The target is a bacterial antitoxin of the HicB family. The site considered here is one face of a helix together with the edge of a neighboring strand, and the binder is a nanobody. Every complex described is a prediction, and every effect on binding is judged from those models, not measured.

Target sequence: MNTMTLDGFTAIITYDPDKDWFRGVIQGLNGTADFHGRSPEELRREFKASLDFFRAMCEKHGRPVRKPASGKFMVLMSPELHELAATAAQAEGTSLNALVERAIRHELSGH

Starting nanobody: QVQLVESGGGSAQPGGSLRLSCAVSGSISNVEIVGWFRQAPGKQRELVARIDIESGDTNYADSVKGRFTISRDNGWNTVYLQSNSLKPEDSAVYYCNVYLYYAESGAVLSYWGQGTQVTVSS

Predicted complex (target, then binder):
């Protein structure tokens, strides 16, 4: 997967064969923004231009730039793993939610 | 969707003038900014001039200040670049670019024209 980063934002870069250029789509926004270019250097400039415009529009309209995460999501796992995790949480005196959060923090910090 | 058609390119002598036009059609009610960019062979595409459609505020590259003027018609569906005191280094393909913003969804879209060639003899 081709990506580019700027100011803590990641854009996914794809080739457009009809226009013979590349399109970037900025991830994690409270909305959407794209940009286009024919070289890595042009893509970096257009990434900045698109992100700056998105920020300006967010300021103008009172919107946060990043999409807020709710802190809630559903996890599906095998029944066996679910039972093991629930048992471990109970033995530790904590919730399954707390165990899962700690495991995710550990995975993200170990990389 | 919007469509952008550049016109007004061509050949000029040093010191001459050309007026470039960018006709914007389609779903144009959310256009916020229209810009002119240029790209010479072997060079990177660079901003020339930009206009905020609602406010009329303009910005220019230093290399064209005092020589080029961006403007819009009263309906704002055509944006002009009046290019005066042309130099050989102004030779390039000139591209029109627009930014649209949709406040309800927070969507930013950009569109580019196909370009119009400007050639200033050396």
């Amino acid at each position: 997967m081709n990506t580019m980063t700027l100011d803590g934002f990641t854009a996914i870069i794809t080739y457009d064969p009809d226009k013979d250029w590349f399109r970037g789509v900025i991830q994690g926004l409270n909305g959407t923004a794209d940009f286009h270019g024919r070289s890595p250097e042009e893509l970096r400039r257009e990434f900045k231009a698109s992100l700056d415009f998105f920020r300006a529009m967010c300021e103008k309209h009172g919107r946060p730039v990043r999409k807020p995460a709710s802190g809630k999501f559903m996890v599906l796992m095998s029944p066996e793993l679910h039972e093991l995790a629930a048992t471990a949480a109970q033995a530790e005196g904590t919730s399954l939610n707390a165990l899962v959060e700690r495991a995710i923090r550990h995975e993200l910090s170990g990389h | 969707q919007v469509q952008l058609v550049e016109s007004g390119g061509g050949s000029a002598q040093p010191g001459g003038s050309l007026r470039l036009s960018c006709a914007v059609s389609g779903s144009i009610s959310n256009v916020e900014i229209v810009g002119w960019f240029r790209q010479a062979p072997g060079k990177q595409r660079e901003l020339v001039a930009r206009i905020d459609i609602e406010s009329g505020d303009t910005n220019y590259a230093d290399s064209v200040k005092g020589r080029f003027t961006i403007s819009r018609d009263n309906g704002w569906n055509t944006v002009y670049l009046q290019s005066n005191s042309l130099k050989p280094e102004d030779s390039a393909v000139y591209y029109c670019n627009v930014y649209l913003y949709y406040a309800e969804s927070g969507a930013v879209l950009s569109y580019w024209g196909q370009g119009t060639q400007v050639t200033v003899s050396s």

Numbering runs sequentially along each chain, not by an antibody scheme, and substitutions are always in the nanobody.

What happens if CDR3 takes Y to I at position 101, S to D at 105, V to L at 108 and S to P at 110? Y101 rests on the target's F53, M57 and H61, while S105 only grazes the target. V108 packs against target A33, F53 and F54, and the backbones of V108 and S110 hydrogen-bond to target T32 and D34. The variant is predicted to bind far worse, with no reliable pose. Proline lacks a backbone NH and may disrupt the pairing with the strand, though any of the substitutions could contribute.

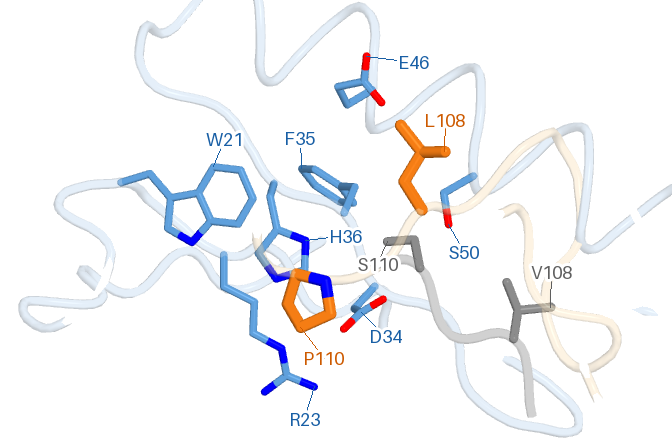
V to L at 108 and S to P at 110, laid onto the earlier pose near target D34, F35 and H36, with old side chains gray, new ones orange and target residues blue. Each close-up shows one of several predicted models, with close polar atoms joined by dashes; a bond that most other predictions lack is treated as absent in the text.

How about I to L at position 33, G to L at 106, V to F at 108 and L to F at 109? I33 touches the target's F53, G106 and V108 pair with the backbone of its T32, and L109 brushes its D34. Predicted affinity falls sharply, and no dependable pose emerges. The added bulk may crowd the strand.

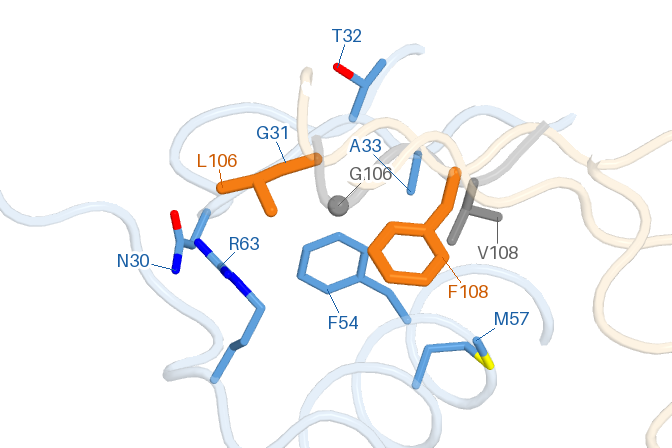
V to F at 108 and G to L at 106, with target T32, A33, F54 and M57.

What does V to Y at position 108 do alone? The valine sits against the target's A33, F53 and F54. This substitution is computed to be strongly unfavorable, leaving the pose uncertain. The space between strand and helix probably cannot hold a large ring.

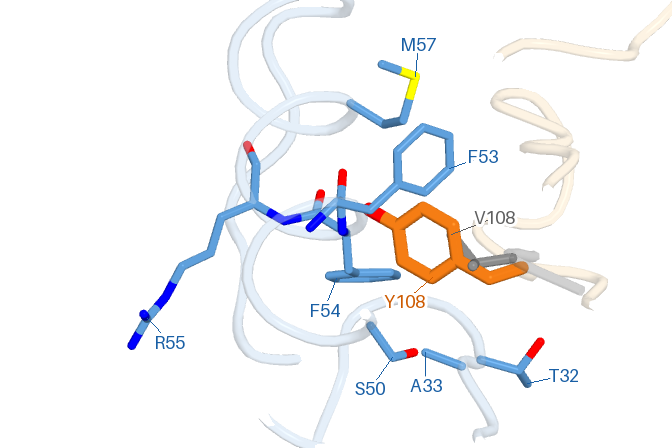
V to Y at 108, laid onto the earlier pose beside target A33, F53 and F54.

Now suppose we make Y to V at position 99, S to V at 105, G to F at 106 and S to D at 110? Y99 packs on the target's S50 and F53 and hydrogen-bonds to the S50 backbone. S105 barely reaches the target, and G106 and S110 bond to its strand. Binding is predicted to weaken greatly, with no convincing pose. The loop may need glycine's flexibility, or D110 may be repelled by target D34.

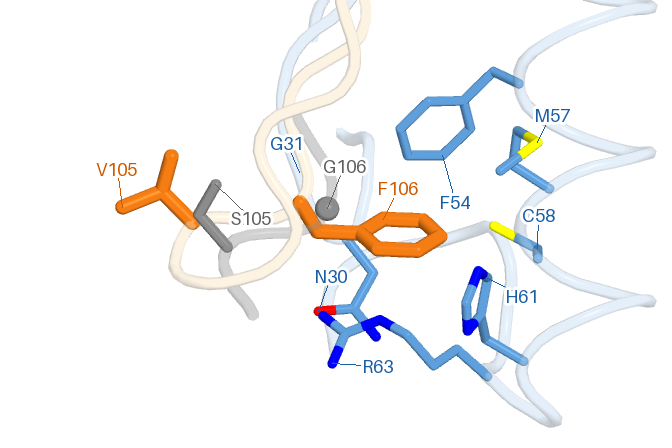
G to F at 106 and S to V at 105, near target N30, G31 and R63.

What follows from V to I at position 31, E to G at 54, Y to K at 99 and Y to F at 102? V31 and Y102 have no steady target contact, E54 forms a salt bridge with the target's K60, and Y99 lies on its S50 and F53. The variant is predicted to bind better and becomes the best design so far, carrying all four substitutions forward. K99 packs on target F53, the other three make no steady contact, and Y101 leaves F53. Lysine may suit the nearby acidic target E46, but the contacts do not explain the gain.

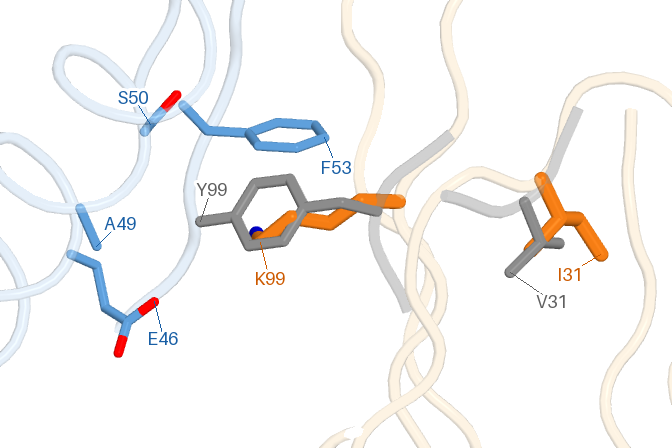
Y to K at 99 and V to I at 31, with target E46, A49, S50 and F53.

On this background, what of K to G at position 99, Y to S at 101 and V to I at 108? K99 touches the target's F53, Y101 its M57 and H61, and V108 its A33, F53 and F54. Predicted affinity drops steeply, and the model finds no firm pose. Glycine and serine would leave much of the helix uncovered, so isoleucine cannot be judged separately.

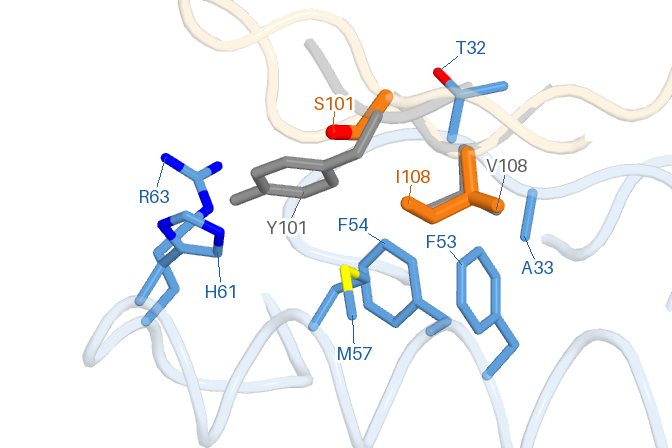
V to I at 108 and Y to S at 101, laid onto the earlier pose near target F53, F54, M57 and H61.

How does the loop respond to Y to R at position 101, E to D at 104 and G to N at 106? Y101 covers the target's M57 and H61, E104 grazes its R63, and G106 pairs with its T32. The combination is predicted to impair binding severely, and no reliable pose remains. Arginine may be a poor replacement for a ring here, with the target's K60 and R63 nearby.

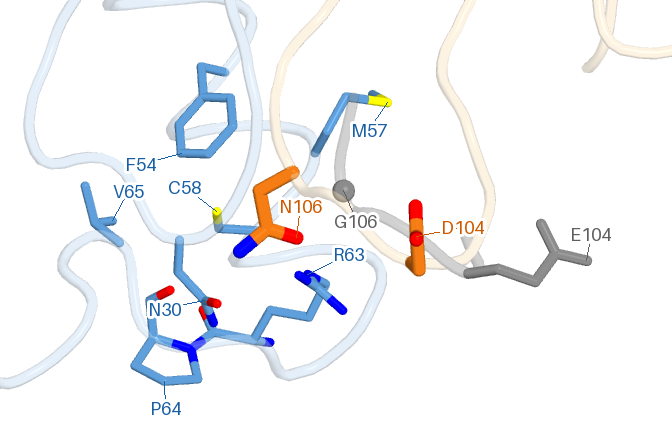
E to D at 104 and G to N at 106, laid onto the earlier pose near target N30 and R63.

What about E to Y at position 32, in CDR1? The glutamate packs on the target's F53 and M57 and forms a salt bridge with its K60. The variant is predicted to bind much worse and has no trustworthy pose. Losing the salt bridge may matter in this particular background, but without a pose the cause stays open.

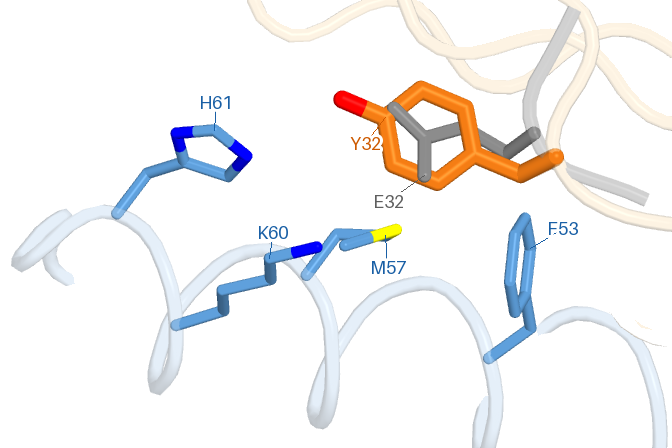
E to Y at 32, with target F53, M57, K60 and H61.

And its neighbor, with I to N at position 33? The isoleucine packs against the target's F53. Predicted affinity rises, and N33 is carried into the best design so far. The asparagine hardly touches F53, and V108 loses its packing on target A33, so the contacts offer no explanation.

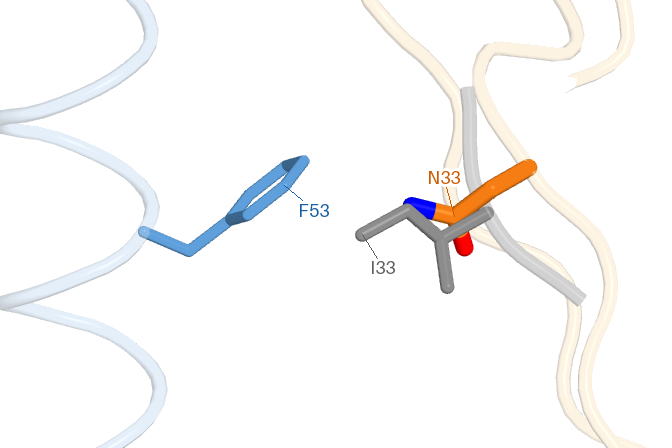
I to N at 33, beside target F53.

What does V to S at position 108 tell us? The valine now packs on the target's F53 and F54 while pairing with its T32. The substitution is predicted to weaken binding drastically, with no settled pose. Serine can make the same backbone bonds, so the loss probably reflects missing nonpolar packing and valine's preference for a strand shape.

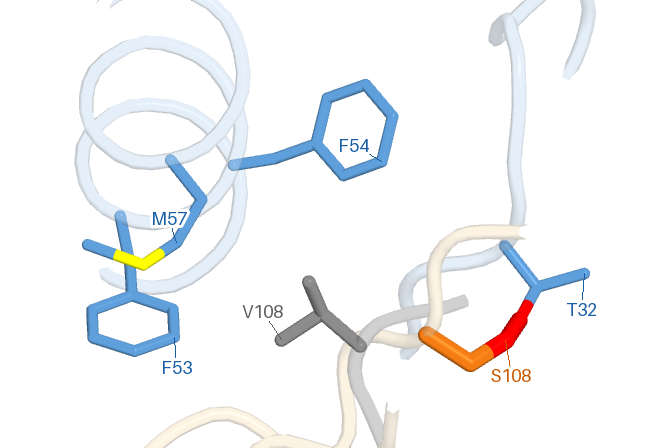
V to S at 108, with target T32, F53, F54 and M57.

Where do N to I at position 33, D to N at 52 and Y to F at 101 lead? N33 skims the target's F53, D52 has no steady contact, and Y101 lies on target M57 and H61. Together they are computed to be highly unfavorable. I33 regains F53, N52 stays out of contact, and F101 spreads over target F53, F54, M57, H61 and R63. Meanwhile the nanobody's S110 and W112 lose backbone hydrogen bonds to target D34 and K19. The loop may be gaining on the helix at the expense of the strand.

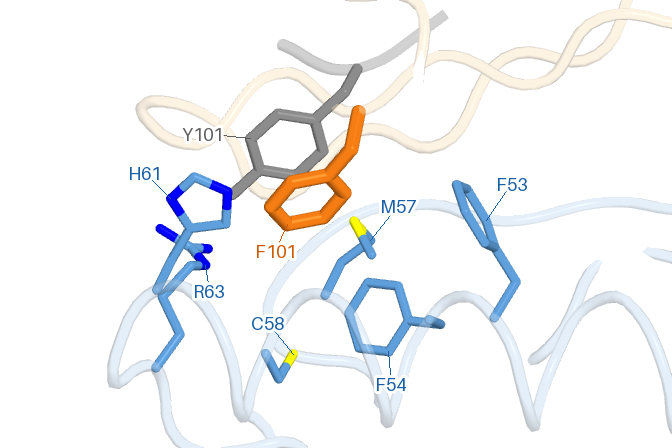
Y to F at 101, among target F53, F54, M57, H61 and R63.

What if we combine D to S at position 52, F to Y at 102, G to R at 106 and A to V at 107? D52 and F102 lack steady contacts, G106 bonds to the backbone of the target's T32, and A107 brushes its G31 and T32. Predicted affinity falls a long way, and the pose is unresolved. Arginine near target R63 and extra bulk beside the strand are both plausible causes.

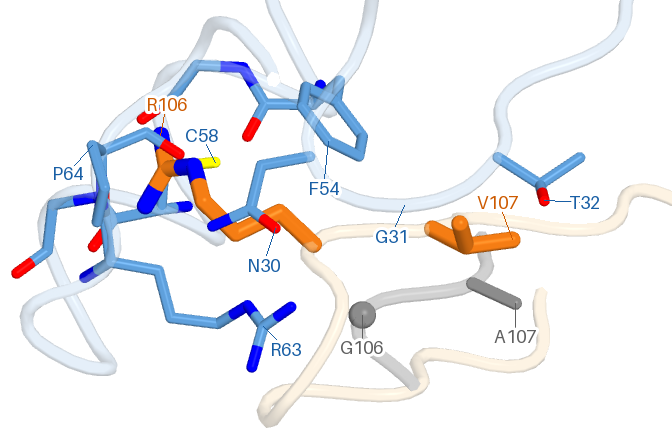
G to R at 106 and A to V at 107, laid onto the earlier pose near target G31, T32 and R63.

How do E to Y at position 32, N to I at 33 and D to N at 52 fare together? E32 touches the target's M57 and forms a salt bridge with its K60, N33 grazes its F53, and D52 has no steady partner. This variant is predicted to improve binding, and all three substitutions enter the best design so far. Y32 only skims target F53, while I33 packs on it. The framework gains contacts too: nanobody F37 meets target E46, and nanobody Q39 and R45 meet target R38, although some contacts elsewhere are lost.

Notice that this sequence differs from the earlier Y32 variant only by D to N at position 52. Removing that charge therefore matters alongside Y32, perhaps by letting the nanobody settle differently, since N52 itself makes no steady contact.

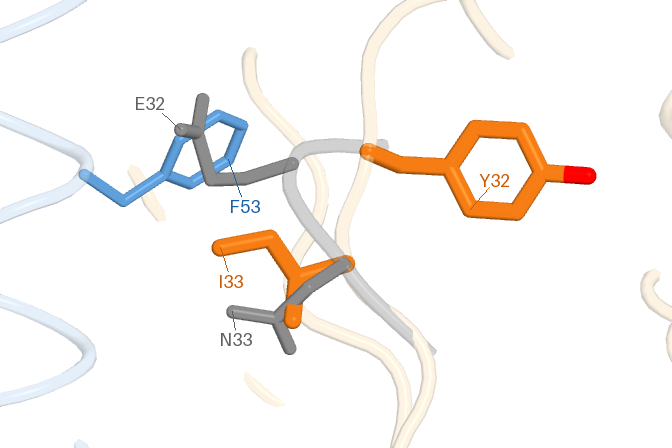
E to Y at 32 and N to I at 33 beside target F53, with the old binder laid onto the new pose.

From here, what comes of I to Q at position 33, K to V at 99 and A to Y at 107? I33 packs on the target's F53, and A107 grazes its T32. K99 now forms a salt bridge with target E46, hydrogen-bonds to S50 and lies along A49, S50 and F53. The variant is predicted to bind far worse. Q33 barely reaches F53, V99 keeps only F53, and Y107 packs on target G31 and T32. Framework F37 and Q39 lose their contacts. Losing lysine's reach and charge is a likely contributor, though it is not tested alone.

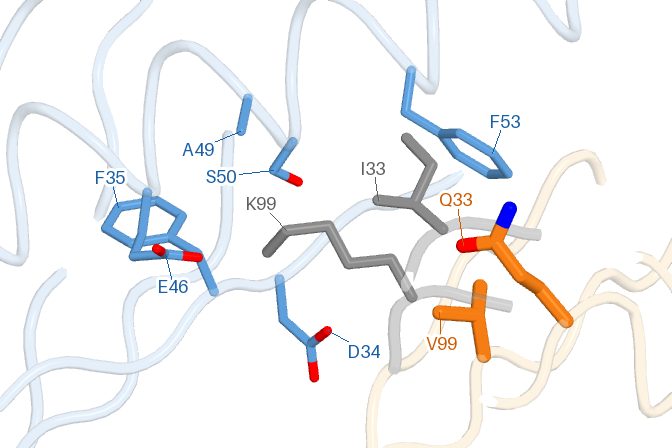
K to V at 99 and I to Q at 33, with target E46, A49, S50 and F53.

What is the effect of N to Y at position 97, L to P at 100, Y to V at 101 and A to R at 103? N97, L100 and A103 lightly touch the target's E46, F53 and R63 respectively, while Y101 packs on its F53, M57 and H61. The set is predicted to impair binding heavily, giving no credible pose. Proline may distort CDR3, and valine would cover less of the helix.

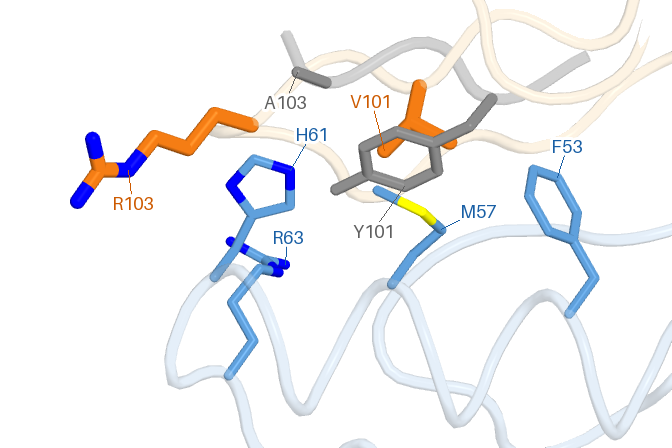
Y to V at 101 and A to R at 103, near target F53, M57, H61 and R63.

How does A to V at position 107 behave by itself? The alanine just brushes the target's T32. It is computed to be unfavorable. V107 packs on T32, but the nanobody's W112 loses its hydrogen bond to target H36, suggesting that the larger side chain shifts the pairing along the strand.

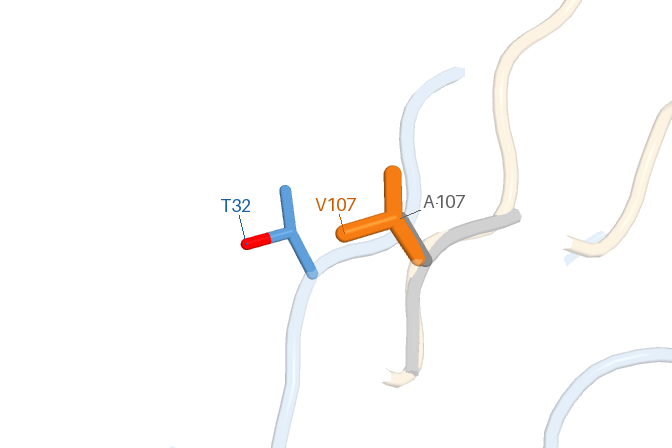
A to V at 107, beside target T32.

What should we expect from I to V at position 33, K to G at 99, Y to K at 101 and S to D at 110? I33, K99 and Y101 all touch the target's F53, K99 also pairs with its E46, and S110 hydrogen-bonds to its D34. Predicted affinity plunges, with no reliable pose. The variant probably gives up much of its helix packing, and it puts an acid beside target D34.

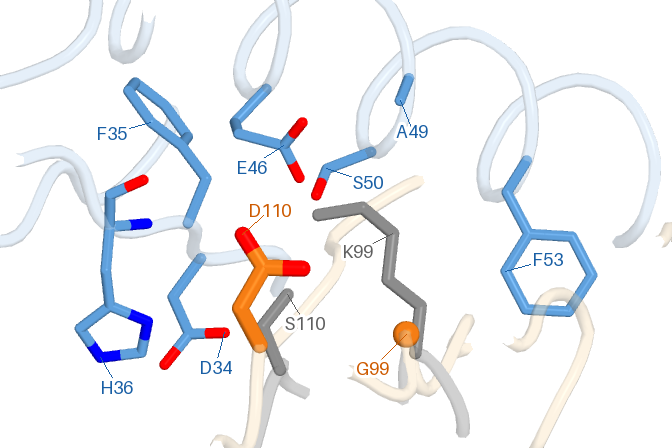
K to G at 99 and S to D at 110, laid onto the earlier pose near target D34, E46, S50 and F53.

What about I to L at position 33, R to P at 50 and G to H at 106? I33 rests on the target's F53, R50 forms a salt bridge with its E46, and G106 pairs with its T32. The variant is predicted to bind worse. L33 still packs on F53, and H106 keeps the backbone bond while also engaging target R63. However, P50 has no steady contact, nanobody F37 leaves E46, and W112 loses its bond to target H36. The losses around E46 plausibly outweigh the new contact.

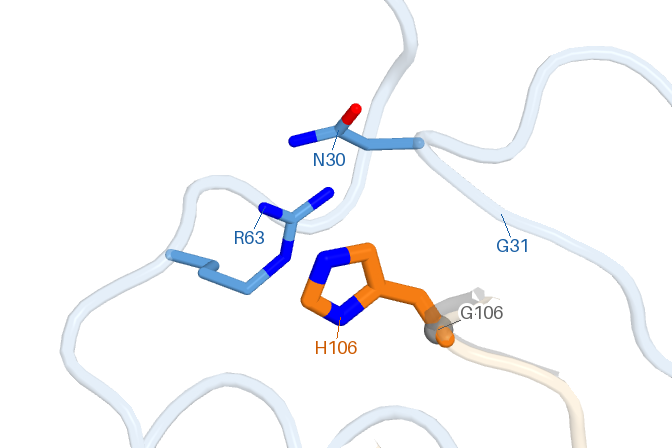
G to H at 106, with target N30, G31 and R63.

The best design overall is thus the variant that brings together Y32, I33 and N52, with I31, G54, K99 and F102 carried from earlier. It has a confidently modelled interface and is predicted to bind far better than the start.

Final nanobody: QVQLVESGGGSAQPGGSLRLSCAVSGSISNIYIVGWFRQAPGKQRELVARINIGSGDTNYADSVKGRFTISRDNGWNTVYLQSNSLKPEDSAVYYCNVKLYFAESGAVLSYWGQGTQVTVSS

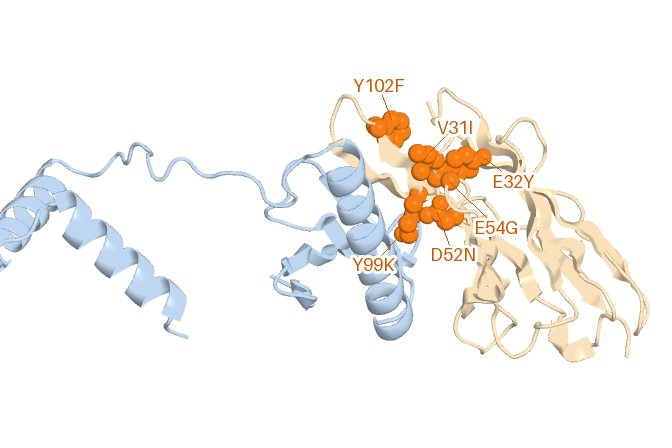
The whole final complex, with the target pale blue, the nanobody pale orange and side chains that differ from the start as orange spheres.

The predictions favor a binder that covers the target's helix while pairing with its strand. On the helix, target F53 is the hub, met by nanobody I31, I33, K99, Y101 and V108, although position 33 also accepts asparagine in one background. Positive side chains at nanobody positions 50 and 99 suit target E46. Tyrosine at 101 covers target M57 and H61, and every variant replacing it fares worse, though always with other substitutions. The framework adds contacts with target R38 and E42 and, through W112, with W21 and H36.

Along the strand, the models favor G106, A107, V108 and S110, with backbone bonds to target T32 and D34. Position 108 appears to need a compact, branched, nonpolar side chain, since tyrosine and serine are each strongly unfavorable alone. The predictions argue against bulk at 106 and 107, proline or an acid at 110, and trading the contacts around target E46 or the strand for extra packing elsewhere.